# A helical minibinder on the surface of a PAS domain protein

The surface this binder covers, on a PAS domain-containing protein from Rhodospirillales, is built from a loop rich in nonpolar side chains, a nearby strand and short stretches of helix. Acidic and basic residues lie among and around the nonpolar ones.

Target sequence: MPNYDYASSLIDFSDAPDEILRVLKIWQDHKPAQGNPYKNEIDPLRYRKHLGRFCVVEIQKNPLDFIYRLDGTEISSSSNEDLRGKSILDGTPSEIYQEHFEEFKITFEAGIPQIWKIFYKELETCHYLRLILPFAQNNAAPEDSPSYFMTYCYSLLSPEGHFEASRHSTSNI

Starting binder, 67 residues: MTDAEIRAEIDRDIADFLKRLAKTNPERAAALRAIFEETAADAKRKGQSERLLRHEFTTVIRMHESR

Predicted starting complex, target first:
């Protein structure tokens, strides 16, 4: 029996907290009529109120993989690893990141925004929402598959969605 | 490196970045300067380490440059 008790499921946006919906609205306001917003719409000026809890993931294809490009260290695993430039599958513990990989894969195949509700127990209980927002490569055709994700996480263990990231951020990595 | 040395490197890197950006886009340089100032003020209030502050500044710069 896994030590982690991992479970995840998609939820409807009608069940999302207002903070998630505000991030989604930024994405919606900057998408073209057809297709997803372009990579250059991942802009700190637009998302500045939310920068502390996002990641940017590059999607590699053939074979499919997800490479962390920008990470919110307080949202990352308890491993204290900086995964920038590495595959999500290099994360520790591997069982948790394999589950994350499957969630990213399902969202990649859908090609639209999705919210995952995620629970697992590692050193502590993790229970949170992950909004996954697809972005197209600059100048991609509308039918092209996404090339990037921006993710935004919201803790269900706190009334305002805050993560307790200070413990991980005080270690010298 | 001491915290003061880390902060001096951060300030230098931000100043160099904003100087280069201001040559082609002064309005965006001003907007990003405001973000860097807000980020630093928040970090001070939270007692955030200088290494974490560097991470946040690097994230803003890289997010901008990857556009």
């Amino acid at each position: 029996m896994p030590n982690y008790d991992y479970a995840s499921s998609l939820i409807d946006f009608s069940d999302a907290p207002d903070e998630i919906l505000r991030v989604l609205k930024i994405w919606q306001d900057h998408k073209p009529a057809q297709g997803n917003p372009y990579k250059n719409e991942i802009d700190p000026l637009r998302y500045r109120k939310h920068l502390g809890r996002f990641c940017v993931v590059e999607i590699q294809k053939n074979p499919l993989d997800f490479i962390y490009r920008l990470d919110g260290t307080e949202i990352s695993s308890s491993s204290n690893e900086d995964l920038r430039g590495k595959s999500i599958l290099d994360g520790t513990p591997s069982e948790i990141y394999q589950e994350h990989f499957e969630e990213f894969k399902i969202t990649f195949e859908a090609g639209i925004p999705q919210i995952w509700k995620i629970f697992y127990k590692e050193l502590e209980t993790c229970h949170y929402l992950r909004l996954i927002l697809p972005f197209a490569q600059n100048n991609a055709a509308p039918e092209d598959s996404p090339s990037y994700f921006m993710t935004y996480c919201y803790s269900l263990l706190s009334p305002e969605g805050h993560f307790e990231a200070s413990r991980h951020s005080t270690s010298n990595i | 490196m001491t915290d003061a040395e880390i902060r001096a490197e951060i300030d230098r890197d931000i100043a160099d970045f904003l100087k280069r950006l201001a040559k082609t886009n002064p309005e965006r340089a001003a907007a990003l300067r405001a973000i860097f100032e807000e980020t630093a003020a928040d970090a001070k209030r939270k007692g955030q380490s200088e290494r974490l502050l560097r991470h946040e500044f690097t994230t803003v710069i890289r997010m901008h440059e990857s556009r």

At the outset, helix 2 of the binder lies against target Leu45, while helix 3 reaches across target Pro44, Leu51 and Leu70. All structures and outcomes here are computed predictions, and no binding has been measured. Each variant carries one mutation and is compared with its parent, the best design up to that point.

## 1. Arg62Gly

Arg62Gly, in helix 3 of the binder, is predicted to diminish binding. The parent's arginine rests against target Leu70, despite the like charge of target Arg84 nearby. The variant cannot be placed reliably on the target, so the cause is uncertain, but glycine both removes the side chain and tends to destabilize helices. Arg62 stays.

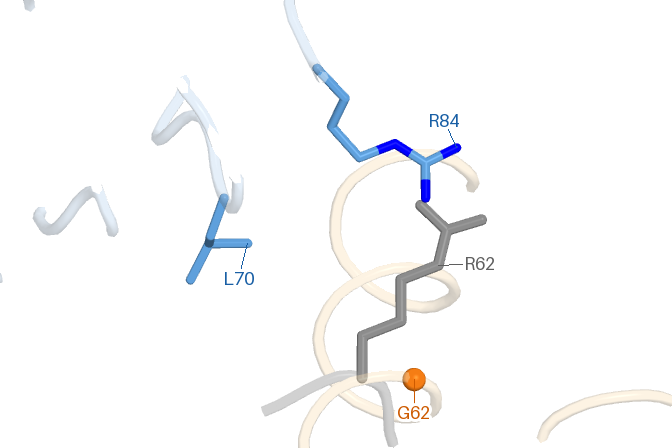
Arg62Gly, with the old side chain in gray, the new residue in orange, and target Leu70 and Arg84 in blue. These views use one predicted model apiece and draw its polar contacts as dashes; only those that persist from model to model count as bonds in the text.

## 2. Ala31Glu

Predicted affinity is essentially unchanged by Ala31Glu in helix 2. Alanine touches target Leu45, whereas glutamate finds no lasting partner. The binder shifts, so that its Ile35 leaves target Leu45 and Arg48 while its Leu52 meets target His162 and Glu164. These changes may offset one another, and the parent is retained.

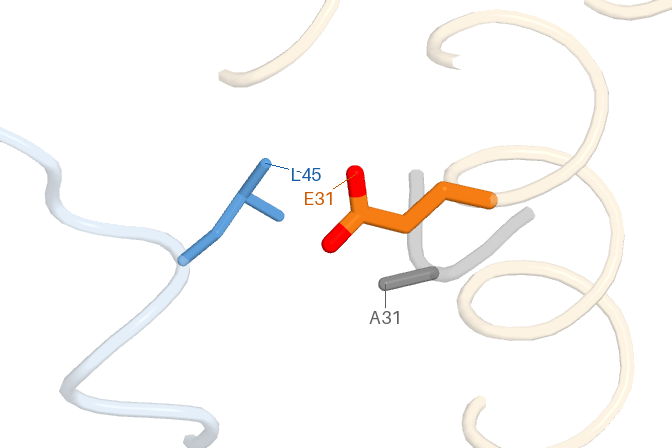
Ala31Glu beside target Leu45.

## 3. Arg28Met

The helix 2 variant Arg28Met is expected to be a weaker binder. Arginine forms a salt bridge with target Asp43 and leans on target Leu45. Methionine offers a long nonpolar chain without the charge, which suggests that the ion pair matters, although the variant's binding geometry is too uncertain to confirm this. The mutation is dropped.

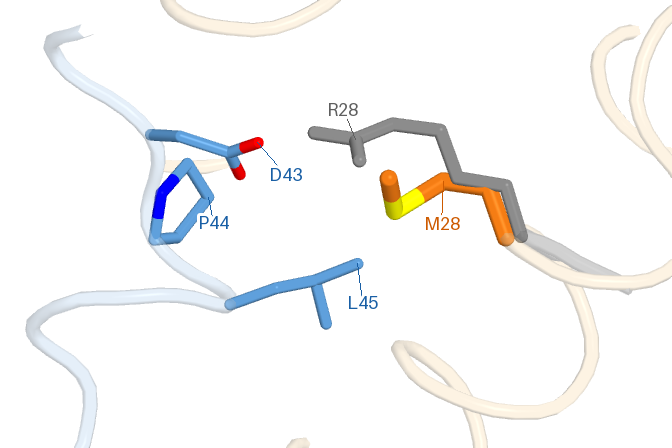
Arg28Met superimposed on the parent's pose, with target Asp43, Pro44 and Leu45.

## 4. Arg51Lys

Arg51Lys makes no appreciable difference to predicted binding. Neither side chain engages the target steadily from this helix 3 position, and the exchange preserves the positive charge. The parent stands.

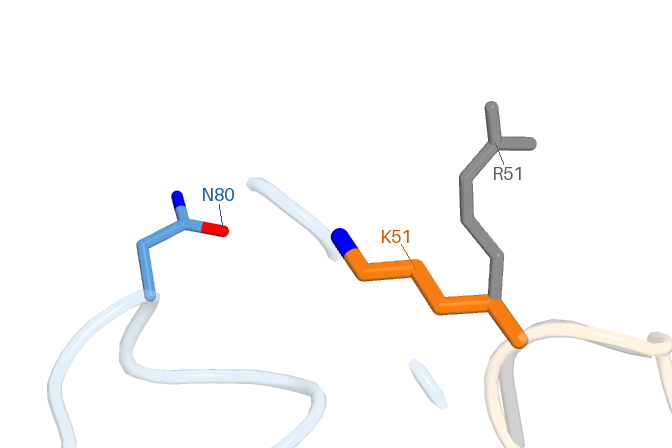
Arg51Lys near target Asn80, with the parent superimposed on the variant's pose.

## 5. Arg62Met

With Arg62Met, predicted affinity holds level. Methionine keeps the contact with target Leu70 and also lies against target Arg84, without the charge repulsion. Binder His64 picks up target Pro44. Set beside the glycine result, this suggests that position 62 needs a substantial side chain more than a charge. The mutation is not carried forward.

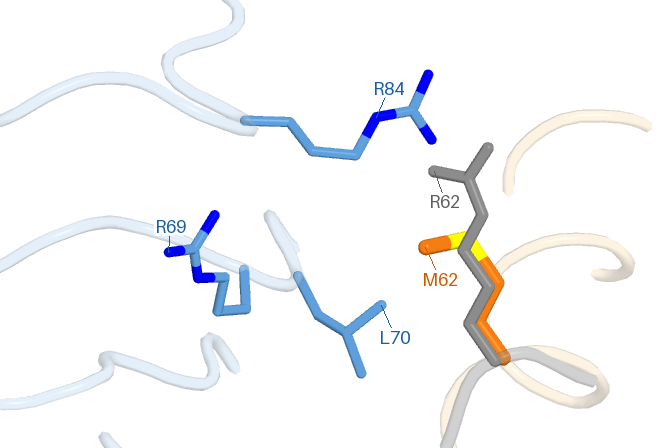
Arg62Met with target Arg69, Leu70 and Arg84.

## 6. Arg67Lys

At the binder's C-terminus, Arg67Lys brings neither a predicted gain nor a loss. Arginine hydrogen-bonds to the backbone of target Asn40 and pairs with target Asp43. In the variant the binder moves, and lysine only grazes target Asp82 and Arg84. Binder Ser66 loses its backbone hydrogen bond to target Lys39, but new links from binder His55 to target Thr73 and binder Leu52 to target Glu74 may compensate. Arg67 is kept.

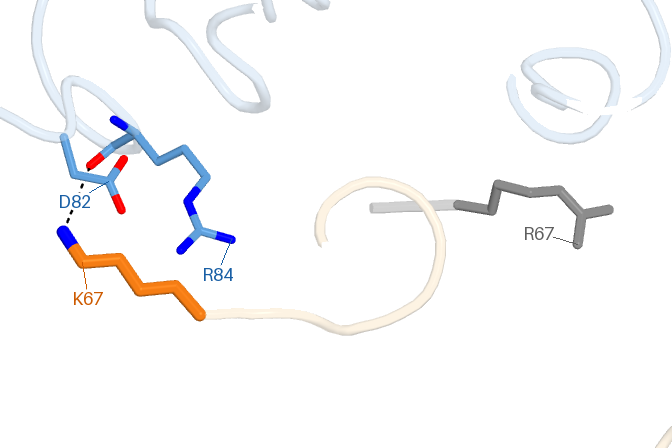
Arg67Lys with target Asp82 and Arg84, the parent overlaid on the variant's pose.

## 7. Ile35Leu

Predicted affinity increases with Ile35Leu in helix 2. Isoleucine contacts target Leu45 and Arg48, whereas leucine settles against target Pro44 and Leu45. The two side chains are isomers, so shape is the likely explanation: branching farther from the backbone may fit this nonpolar loop better, and it also suits a helix. Although binder Thr59 loses touch with target Leu70, the variant becomes the parent.

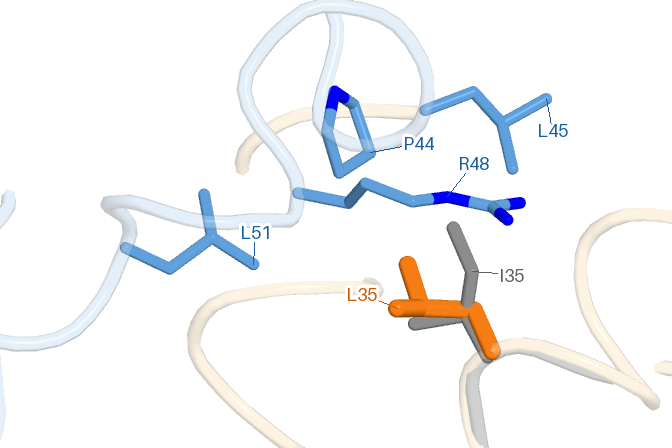
Ile35Leu among target Pro44, Leu45, Arg48 and Leu51.

## 8. Ser66Leu

Ser66Leu, at the end of helix 3, is predicted to boost binding. Serine contributes only a backbone hydrogen bond to target Lys39. Leucine preserves that bond and extends to Val56 and Arg69 on the target's strands, probably burying surface that the small polar residue leaves open. Binder Thr59 also regains target Leu70, and binder His64 reaches target Pro44. The new parent carries both Leu35 and Leu66.

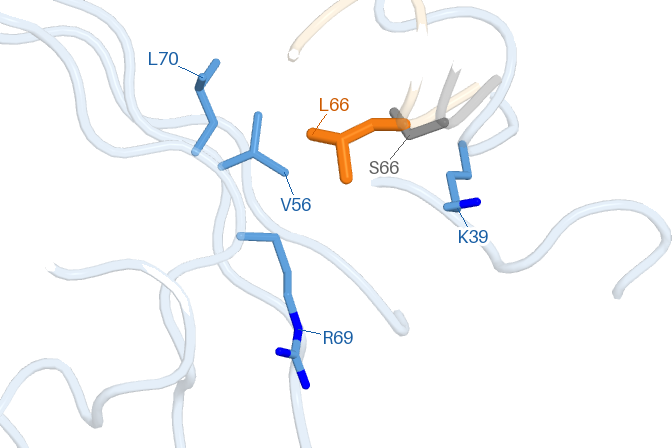
Ser66Leu with target Lys39, Val56, Arg69 and Leu70.

## 9. Arg51Glu

The charge reversal Arg51Glu leaves predicted binding much as it was. Neither residue has a stable partner on the target, which is consistent with charge mattering little here. The parent is unchanged.

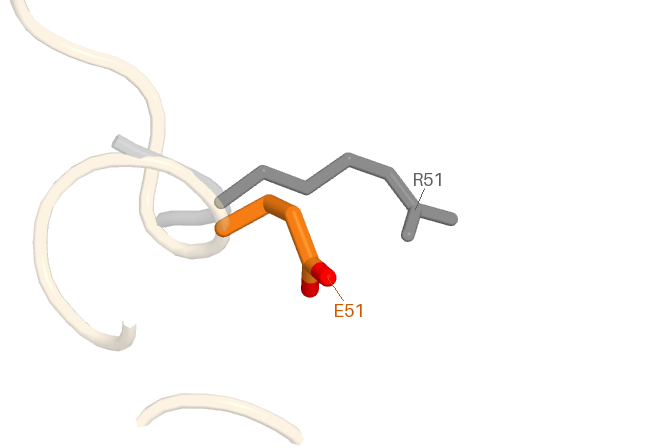
Arg51Glu, with no target residue near enough to be shown.

## 10. Arg28Tyr

Arg28Tyr results in a predicted loss of affinity. Tyrosine hydrogen-bonds to target Asp43 and lies against both that residue and target Leu45, but it cannot reproduce arginine's salt bridge. Binder Arg67 gains other contacts yet also loses its ion pair with Asp43, and binder Leu35 parts from target Pro44. A neutral hydrogen bond and added packing seem a poor trade for charge complementarity, and Arg28 remains.

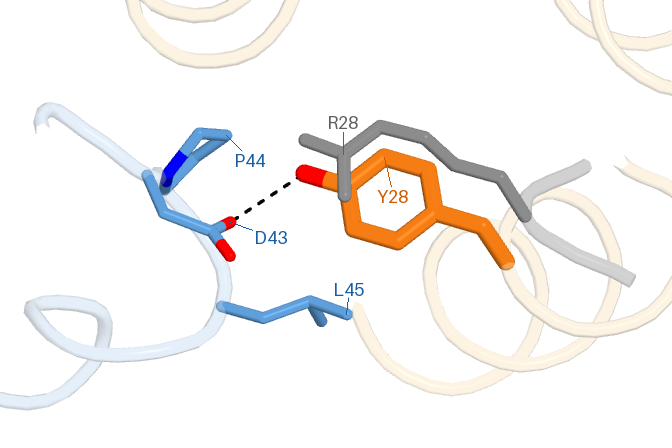
Arg28Tyr with target Asp43, Pro44 and Leu45.

## 11. Ala31Leu

The Ala31Leu variant is expected to bind about as well as its parent. Leucine touches target Leu45, just as alanine does, and its extra bulk reaches no further target residue. Alanine is retained.

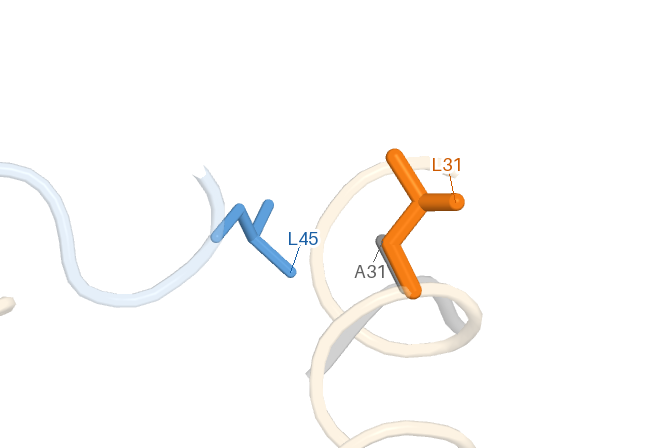
Ala31Leu next to target Leu45.

## 12. Glu56Leu

Glu56Leu, in helix 3, produces a large predicted gain in affinity. Glutamate hydrogen-bonds to target Thr73, while leucine instead lies against target Leu51. Nearby, binder His55 now meets target Gly72 and hydrogen-bonds to the Thr73 backbone, and binder Leu52 contacts target Glu74. Binder Met63 and His64 give up target Leu51 and Pro44, respectively.

A plausible reading is that a carboxylate is costly to shield from water beside Leu51, and that leucine both matches this surface and lets the helix seat better. Leu56 joins Leu35 and Leu66 in the parent.

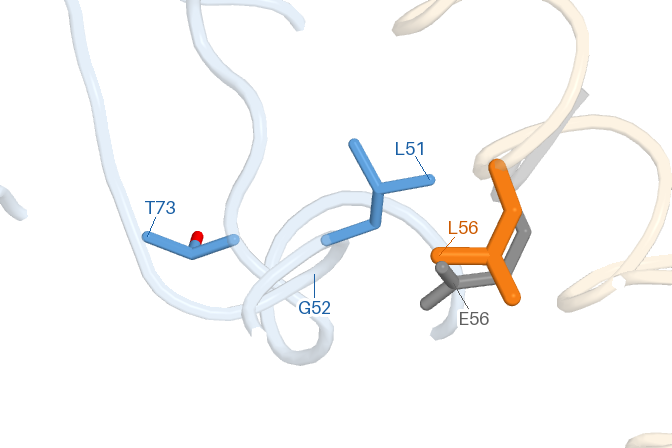
Glu56Leu with target Leu51, Gly52 and Thr73.

## 13. Arg62Glu

Predicted affinity hardly moves with Arg62Glu. In the current parent, arginine pairs with target Asp82 while sitting close to target Arg84. Glutamate pairs with Arg84 instead, and both side chains rest on target Leu70 and Arg84. Either charge thus finds a partner while the packing survives, which probably explains the tolerance. The parent keeps its arginine.

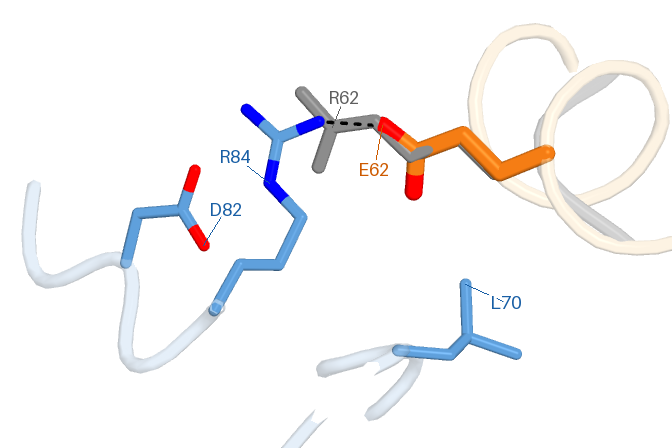
Arg62Glu with target Leu70, Asp82 and Arg84.

## 14. Arg51Ala

Arg51Ala is predicted to be neutral for binding. Arginine in this parent just brushes target Ser77 and Asn80, and alanine keeps only a faint contact with Ser77. Such marginal interactions appear to contribute little, and the mutation is not adopted.

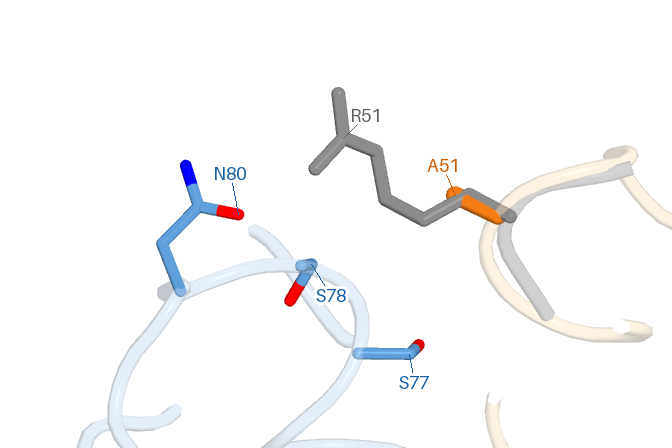
Arg51Ala near target Ser77, Ser78 and Asn80.

## 15. Arg28Asp

With Arg28Asp, predicted affinity decreases. The salt bridge to target Asp43 disappears, and the short aspartate makes no persistent contact with the target. Binder Arg67 gains target Ile42 but loses its own pairing with Asp43. The missing positive charge is the likely cause, as with methionine and tyrosine, perhaps compounded here by repulsion. Arg28 is kept.

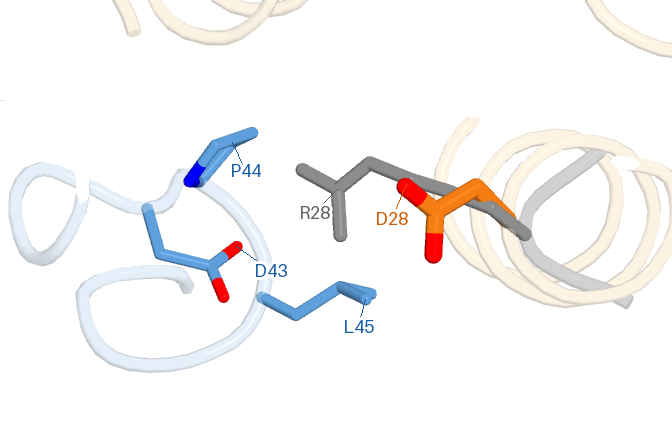
Arg28Asp with target Asp43, Pro44 and Leu45.

## 16. Arg51Gly

The Arg51Gly variant is on a par with its parent in predicted affinity. The glancing contacts with target Ser77 and Asn80 vanish at no evident cost. Glycine is therefore tolerated here, unlike at position 62 of the same helix, presumably because this site is peripheral. The parent is retained.

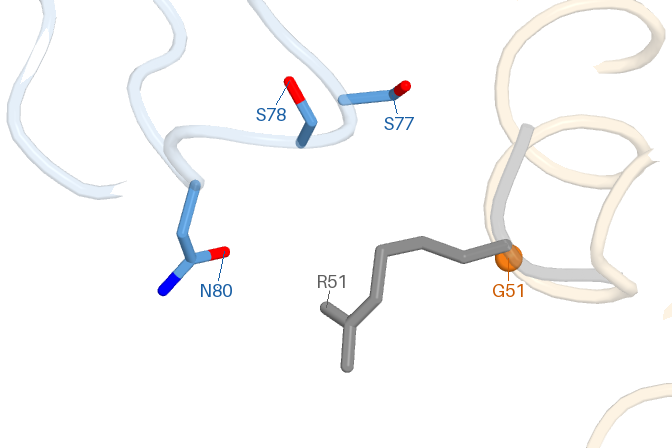
Arg51Gly near target Ser77, Ser78 and Asn80.

## 17. Glu38Trp

Glu38Trp, in helix 2, yields no clear change in predicted binding. Glutamate forms a salt bridge with target Arg48, whereas tryptophan lies against target Arg48 and Lys49. Binder Val60 loses contact with target Leu51. Aromatic packing on the long basic side chains may roughly repay these losses, and Glu38 stays.

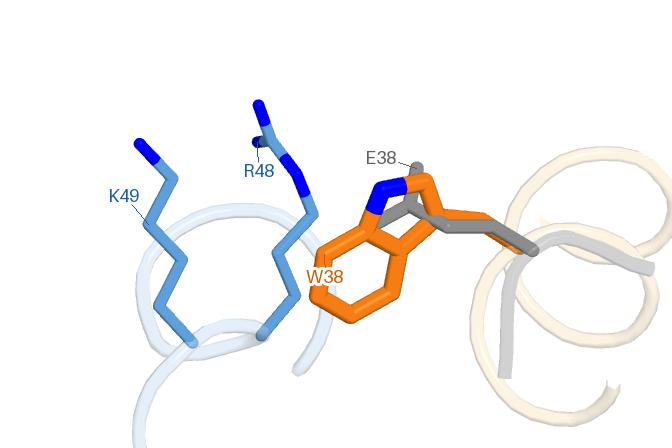
Glu38Trp with target Arg48 and Lys49.

## The resulting design and what the surface favors

The best design combines Ile35Leu, Glu56Leu and Ser66Leu, and is expected to be a much stronger binder than the starting design.

Final sequence: MTDAEIRAEIDRDIADFLKRLAKTNPERAAALRALFEETAADAKRKGQSERLLRHLFTTVIRMHELR

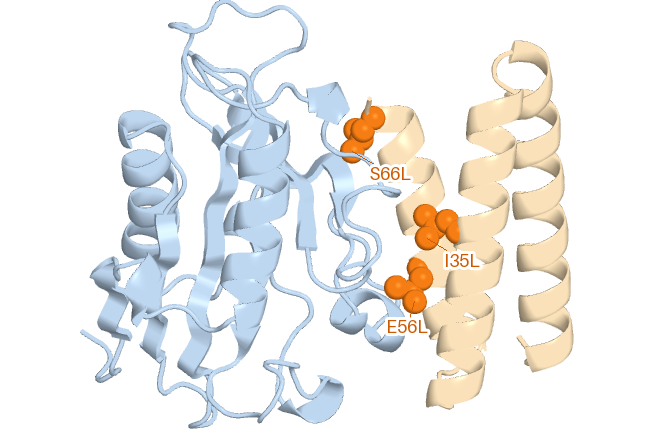
The final complex, with the target in pale blue, the binder in pale orange, and side chains that differ from the start as orange spheres.

The predictions favor aliphatic side chains over the target's nonpolar patches. Leucine at binder position 56, facing target Leu51, gives the largest predicted gain. Leucine is also favored at position 35, against target Pro44 and Leu45, and at position 66, against target Val56. Binder Met63 sits amid target Ile42, Pro44, Phe54 and Leu70, binder Leu32, Thr59 and Val60 extend the packing, and binder His55 hydrogen-bonds to the target backbone at Gly72 and Thr73. These five positions are not varied, so their importance is inferred from the modelled contacts alone.

Among the charged residues, the clearest preference is for arginine at binder position 28, opposite target Asp43. Position 62 appears to need a side chain long enough to reach target Leu70, whatever its charge. Binder positions 31, 38, 51 and 67 accept the substitutions tried without predicted benefit. The predictions argue against removing the positive charge at 28, placing glycine at 62, or leaving glutamate at 56 and serine at 66, where leucine can reach nonpolar surface.